# A nanobody interface with ribosomal protein uL24

The target was large ribosomal subunit protein uL24: MVRVISSQPRKQRKARYNAPHHMRGSLLHAALSKELQGKYKRRSIRVIKGDTVKVLRGDHAGTEGLVDYVITRDARIVVDGVSVKKADGTEVPRPVDPSNVMITDLNLEDKRREQKLSGE

The starting nanobody, numbered sequentially along its chain, was: EVQLVESGGGVVQPGRSLRLSCAASGFSLSIYRMHWVRQAPGKGLEWIGNIGLSGSTDYNPSLKSLVTISRDDSTNTLYLQMNSLRAEDTAIYYCARRLGLRLGGGFGFASWGKGTLVTVSS

All structures and binding outcomes described here were computed predictions, and none was measured experimentally.

## CDR1 and the neighbouring loops

The first step put asparagine in place of the binder's Ile31, phenylalanine in place of Gly100 and asparagine in place of Leu103. Ile31 had rested against target Gly81, Ser83, Glu91 and Val92, sharing a backbone hydrogen bond with Gly81, while Gly100 and Leu103 grazed target Leu66 and Asp105, respectively. In the computational screen, these swaps were predicted to weaken binding greatly. No reliable complex emerged, and the loss of a nonpolar side chain at position 31 was one possible cause.

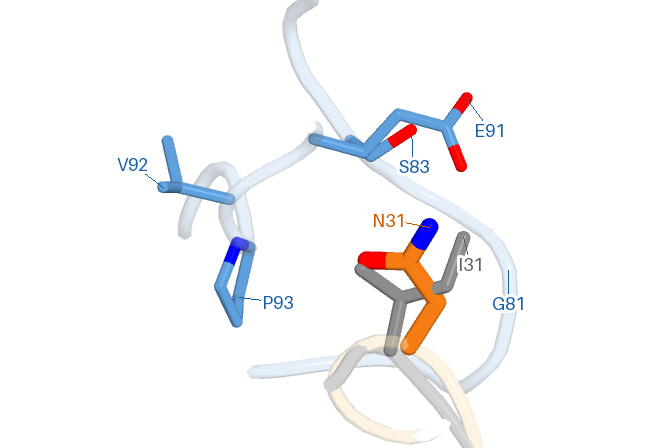
Asparagine in place of Ile31, overlaid on the earlier pose near target Gly81, Ser83 and Val92, with the old side chain gray, the new one orange and target residues blue. These views use one predicted model apiece and draw its polar contacts as dashes; the text counts only contacts that most of the models share.

The second step put glutamate in place of Tyr32 and asparagine in place of Leu53. Tyr32 had lain against target Asp80 and Gly81, and Leu53 against target Asp68 and Pro93, its backbone hydrogen-bonded to Asp68. In simulations, this variant bound far less favorably than the working design. Its placement was uncertain, but glutamate may have been repelled by Asp80, and asparagine may have covered Pro93 poorly.

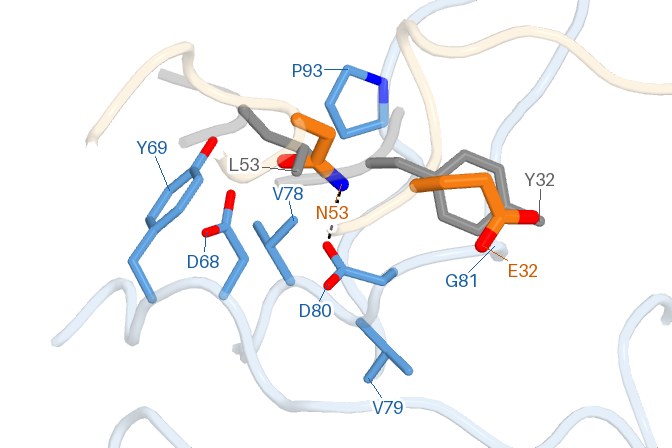
Asparagine in place of Leu53 and glutamate in place of Tyr32, with target Asp68, Asp80, Gly81 and Pro93.

Next came arginine in place of Ile31, beside target Val92, and aspartate in place of Arg33. Although close to the positive target Lys49, Arg33 had formed a salt bridge with target Asp68 and hydrogen bonds to that residue's backbone and to Asp80. The predicted result was that binding deteriorated sharply. No dependable pose was found, perhaps because the swaps set one acid against another and brought charge into a nonpolar contact.

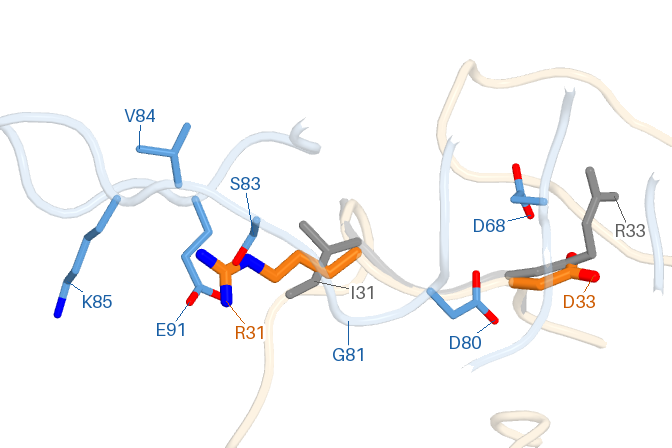
Arginine in place of Ile31 and aspartate in place of Arg33, overlaid on the earlier pose near target Asp68, Asp80 and Glu91.

The fourth step put aspartate in place of Ser30, lysine in place of the salt-bridging Arg33 and phenylalanine in place of Leu101. Ser30 had hydrogen-bonded to the backbone of target Glu91, and Leu101 had brushed target Thr52, Leu66 and Asp105. The swaps were expected to make a much looser binder than the working design. The variant could not be placed with confidence, so retaining a positive charge at position 33 was not enough in this combination.

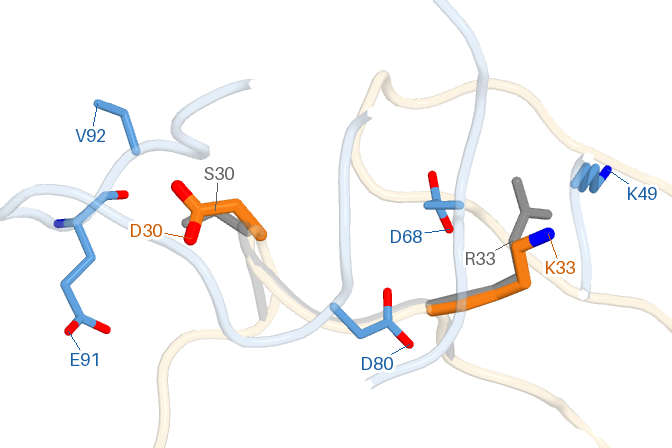
Lysine in place of Arg33 and aspartate in place of Ser30, overlaid on the earlier pose near target Lys49, Asp68 and Glu91.

Proline was then tried in place of Ser28, which had only skimmed target Glu91, with phenylalanine in place of Tyr32, the neighbour of target Asp80 and Gly81. The screen predicted essentially unchanged binding, and the swaps were not kept. Pro28 leaned on Glu91, and Phe32 preserved the tyrosine's contacts, suggesting that the ring mattered more than its hydroxyl.

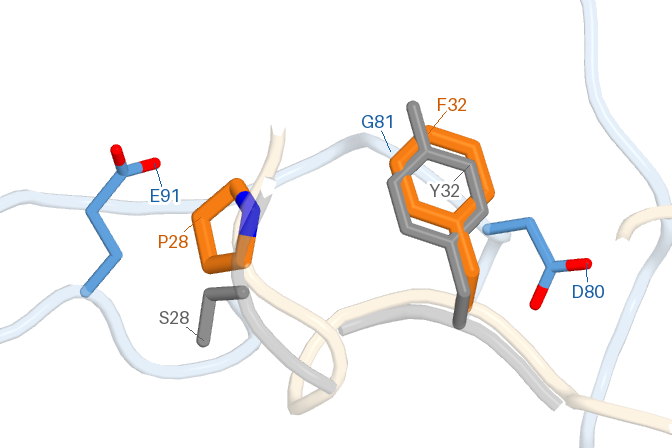
Phenylalanine in place of Tyr32 and proline in place of Ser28, with target Asp80, Gly81 and Glu91.

## CDR2 and the base of CDR3

The sixth step put tyrosine in place of Asp58, which had formed a salt bridge with target Lys49, and valine in place of Gly100, at the edge of target Leu66. The simulated variant bound far less favorably than the working design. It had no well-defined pose; either the lost charge pair or a branched residue constraining CDR3 could have been responsible.

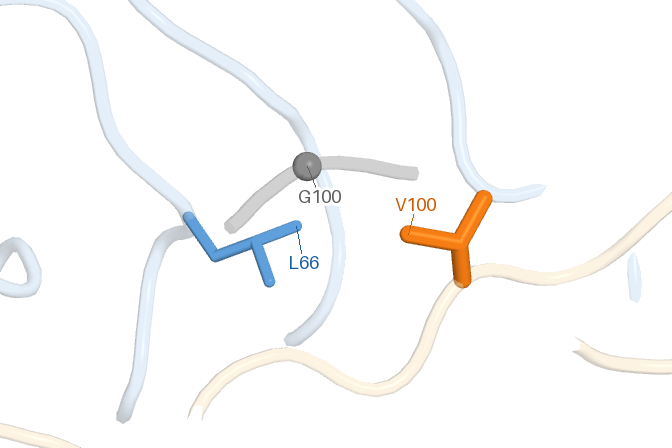
Valine in place of Gly100, overlaid on the earlier pose beside target Leu66.

The seventh step combined glutamine in place of Arg33 with aspartates in place of Gly52 and Ser54. Arg33 had paired with target Asp68, which Gly52 lightly touched, and Ser54 had rested on target Tyr69. Here the prediction was that binding deteriorated severely. No trustworthy complex resulted, plausibly because a positive charge was removed and negative ones were added near Asp68.

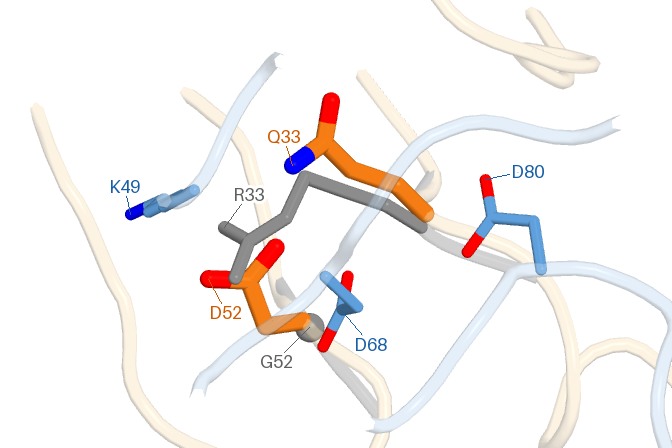
Glutamine in place of Arg33 and aspartate in place of Gly52, overlaid on the earlier pose near target Lys49, Asp68 and Asp80.

Lysine in place of Tyr32 followed, with isoleucine in place of Leu99. The tyrosine had covered target Asp80 and Gly81, whereas the leucine scarcely reached target Leu66. The pair was predicted to make the nanobody a much looser binder. Its contacts could not be established, but both charges had now fared badly at position 32, consistent with a preference for a ring, although neither was tested alone.

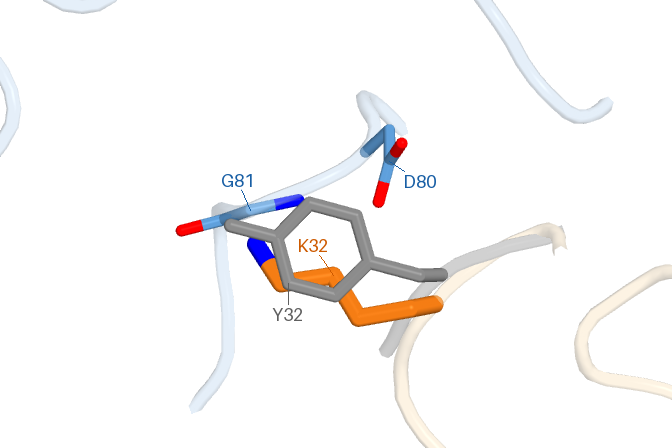
Lysine in place of Tyr32, with target Asp80 and Gly81.

The ninth step put histidine in place of Ser28 and valines in place of Ser54 and Gly100. Ser54 had lain against target Tyr69, while Ser28 and Gly100 made glancing contact with target Glu91 and Leu66. In the screen, this combination was predicted to weaken binding. The pose was unreliable, leaving no contacts to explain the decline.

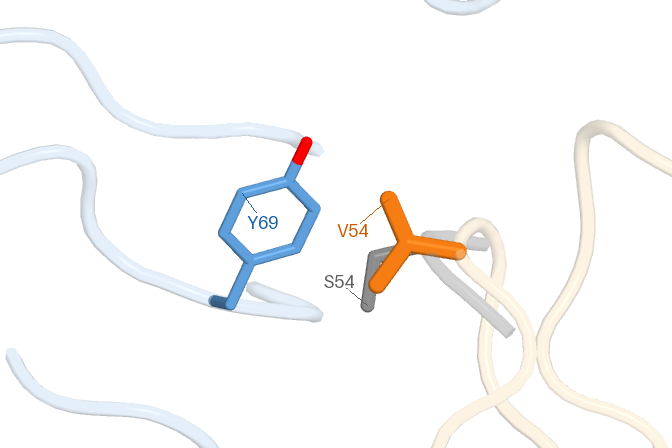
Valine in place of Ser54, with target Tyr69.

The tenth step put valine in place of Leu53, which had contacted target Asp68 and Pro93, and isoleucine in place of Gly100, near target Leu66. In simulations, the variant bound much less favorably than the working design, which was still the starting sequence. No convincing arrangement appeared. Valine may have been too short to fill the leucine's space, or isoleucine may have restricted the CDR3 backbone.

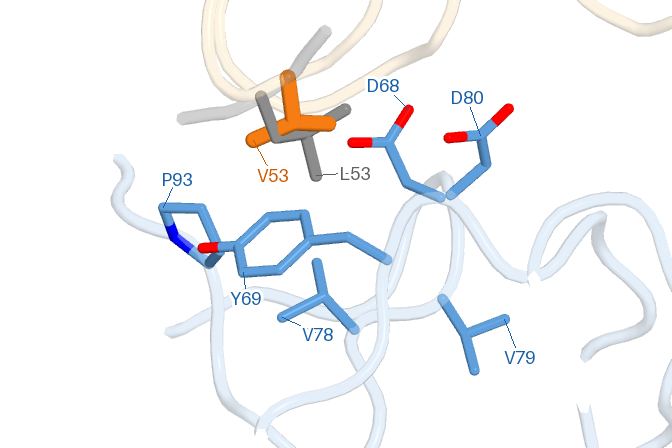
Valine in place of Leu53, with target Asp68, Tyr69, Val78 and Pro93.

## The edge of CDR1 and the CDR3 loop

The eleventh step put threonine in place of Ser28 and arginine in place of Leu99, residues that had only grazed target Glu91 and Leu66, respectively. The predicted result was that binding improved, and the variant became the working design. Thr28 sat against Glu91 and hydrogen-bonded to it, while Arg99 still only brushed Leu66. Elsewhere, the binder's Arg33 lost its hydrogen bond to the backbone of target Asp68. The firmer contact with Glu91 offered one explanation for the gain, but the effects of the swaps were not separated.

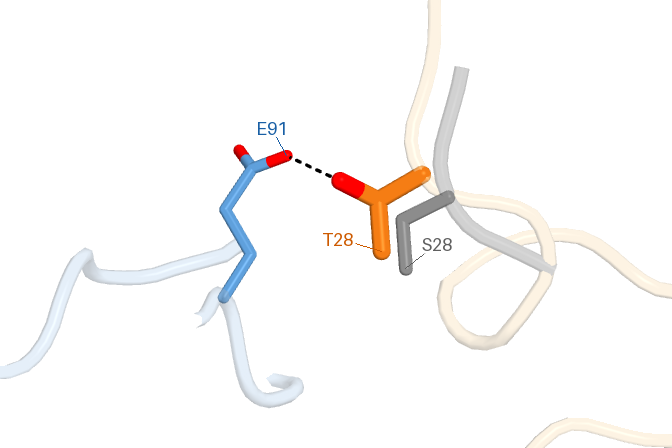
Threonine in place of Ser28, with target Glu91.

Arginines were next tried in place of Thr28, the partner of target Glu91, and Leu103, which now lay against target Leu108 and hydrogen-bonded through its backbone to target Asp105. These swaps were expected to give a far looser binder than the working design. No clear pose was obtained. Despite the acidic target residues nearby, the long side chains may have fitted poorly at one or both sites.

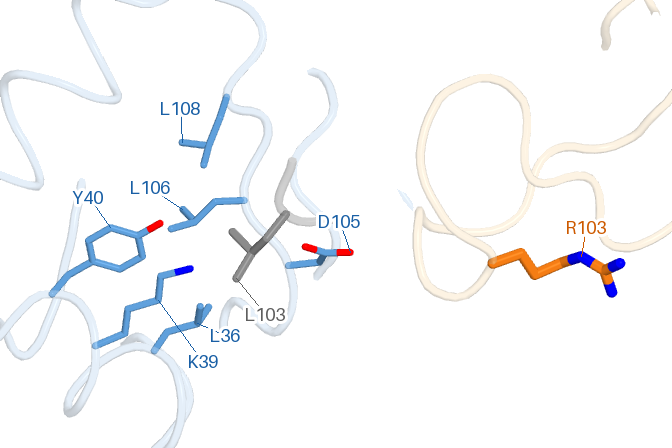
Arginine in place of Leu103, overlaid on the earlier pose near target Lys39, Tyr40, Asp105 and Leu108.

The thirteenth step put glycine in place of Leu101, asparagine in place of Leu103 and arginine in place of Gly104. In the working design, Leu101 had touched target Asn107 and Glu109, Leu103 had engaged target Asp105 and Leu108, and Gly104 had no consistent partner. The screen predicted stronger binding, and all three swaps were carried forward. The backbone of Gly101 hydrogen-bonded to target Thr52, Asn103 made no lasting contact, and Arg104 just reached Asp105. Glycine may have let the loop settle closer to the target, and arginine may have suited the acidic surroundings. Asn103 had also been part of the unfavorable first step, a reminder that a combination says little about any one member.

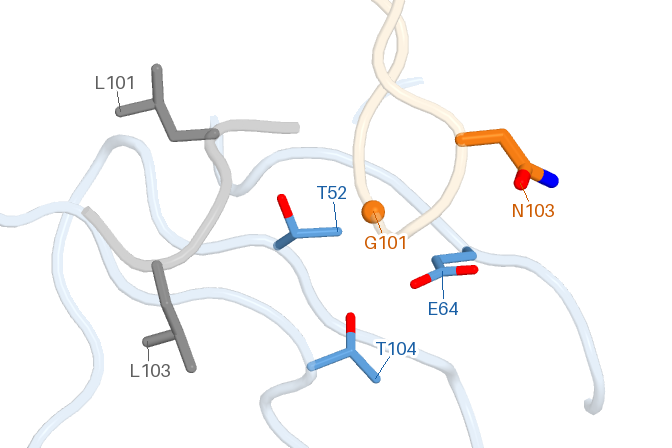
Glycine in place of Leu101 and asparagine in place of Leu103, with the old binder overlaid on the new pose near target Thr52, Glu64 and Thr104.

## Contacts along the target's strands

The fourteenth step put glutamate in place of Ile31, which now touched target Gly81, Ser83 and Glu91 through Pro93, and tyrosine in place of Ser54, beside target Tyr69. In simulations, this variant bound far less favorably than the working design. Its position on the target was unresolved. A negative charge near Glu91 and the nonpolar Val92 was a plausible cause, as was crowding at Tyr69.

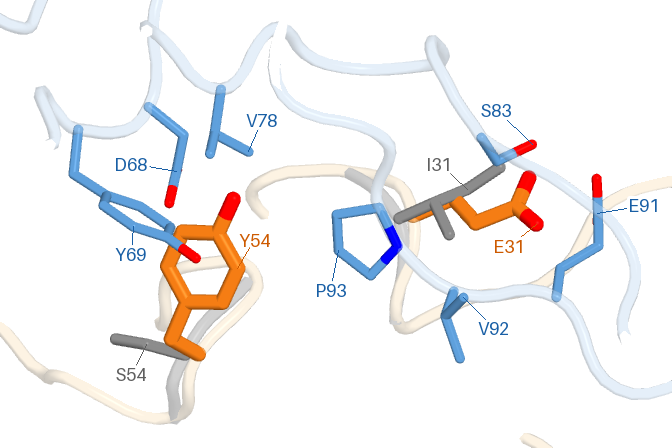
Tyrosine in place of Ser54 and glutamate in place of Ile31, overlaid on the earlier pose near target Tyr69, Glu91, Val92 and Pro93.

Tyrosine was then tried in place of Gly100, with arginine in place of Gly101. Gly100 had skimmed target Thr52 and Leu66, and the Gly101 backbone had bonded to Thr52. The prediction was that binding held steady, and the working design was retained. Tyr100 took over the backbone hydrogen bond and lay against target Thr52, Glu64 and Gly65, while Arg101 formed a salt bridge with Glu64. Position 100 could therefore accept a large residue in this version of the loop, although the contacts did not explain the absence of a gain.

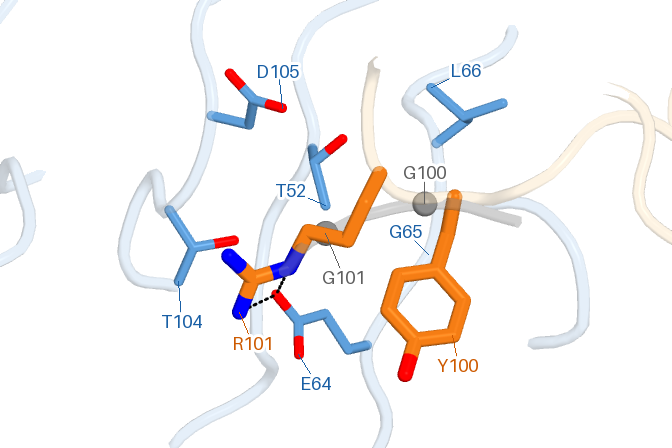
Arginine in place of Gly101 and tyrosine in place of Gly100, with target Thr52, Glu64, Gly65 and Leu66.

The sixteenth step put leucine in place of Ile31, on the patch around target Gly81 and Val92, and aspartate in place of Arg98, which had rested on target Leu66. The swaps were predicted to make a tighter binder, and both entered the working design. The pose shifted: Leu31 kept the backbone hydrogen bond with Gly81 and contacted target Ser83, Glu91, Val92 and Pro93, and Asp98 stayed against Leu66. The binder's Arg33 now also reached Leu66, while Thr28 lost its close packing with Glu91. Arg99 gained a backbone hydrogen bond to target Thr52 and a salt bridge with target Asp105. The benefit may thus have come from repositioning other residues, through either swap or both.

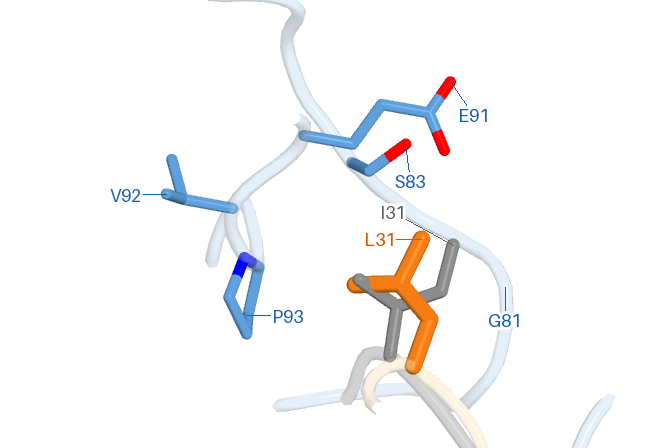
Leucine in place of Ile31, with target Gly81, Ser83, Glu91, Val92 and Pro93.

## The interface as a whole

The best design overall was: EVQLVESGGGVVQPGRSLRLSCAASGFTLSLYRMHWVRQAPGKGLEWIGNIGLSGSTDYNPSLKSLVTISRDDSTNTLYLQMNSLRAEDTAIYYCARDRGGRNRGGFGFASWGKGTLVTVSS

It differed from the start by Thr28, Leu31, Asp98, Arg99, Gly101, Asn103 and Arg104, and was predicted to bind far better, with a confidently modelled interface.

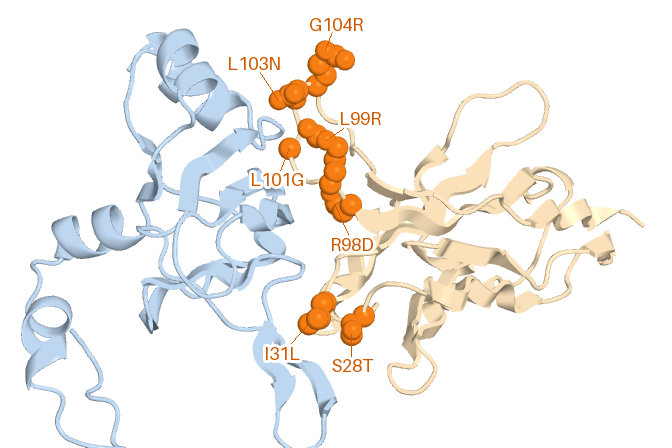
The whole final complex, with the target pale blue, the binder pale orange and the side chains that differ from the start as orange spheres.

In CDR1 and CDR2, the predictions favored an aliphatic residue at binder position 31 against target Val92 and Pro93, an aromatic ring at 32 over Asp80 and Gly81, arginine at 33 paired with Asp68, and leucine at 53 against Asp68 and Pro93. Threonine at 28 added a hydrogen bond to target Glu91.

In CDR3, they favored a loop that offered its backbone to the target. Arg99 and Gly101 bonded in this way to target Thr52, Gly101 also to target Gly50, and Arg102 to target Leu106 and Leu108 while lying against Asn107 and Glu109. The positive side chain at 99 paired with target Asp105, and Asp98 met target Leu66.

The predictions disfavored variants with polar or charged residues at 31, charges at 32, replacements of Arg33, Leu53 or Ser54, or valine or isoleucine at 100. Because every step combined swaps, each of these preferences remained an inference about its position.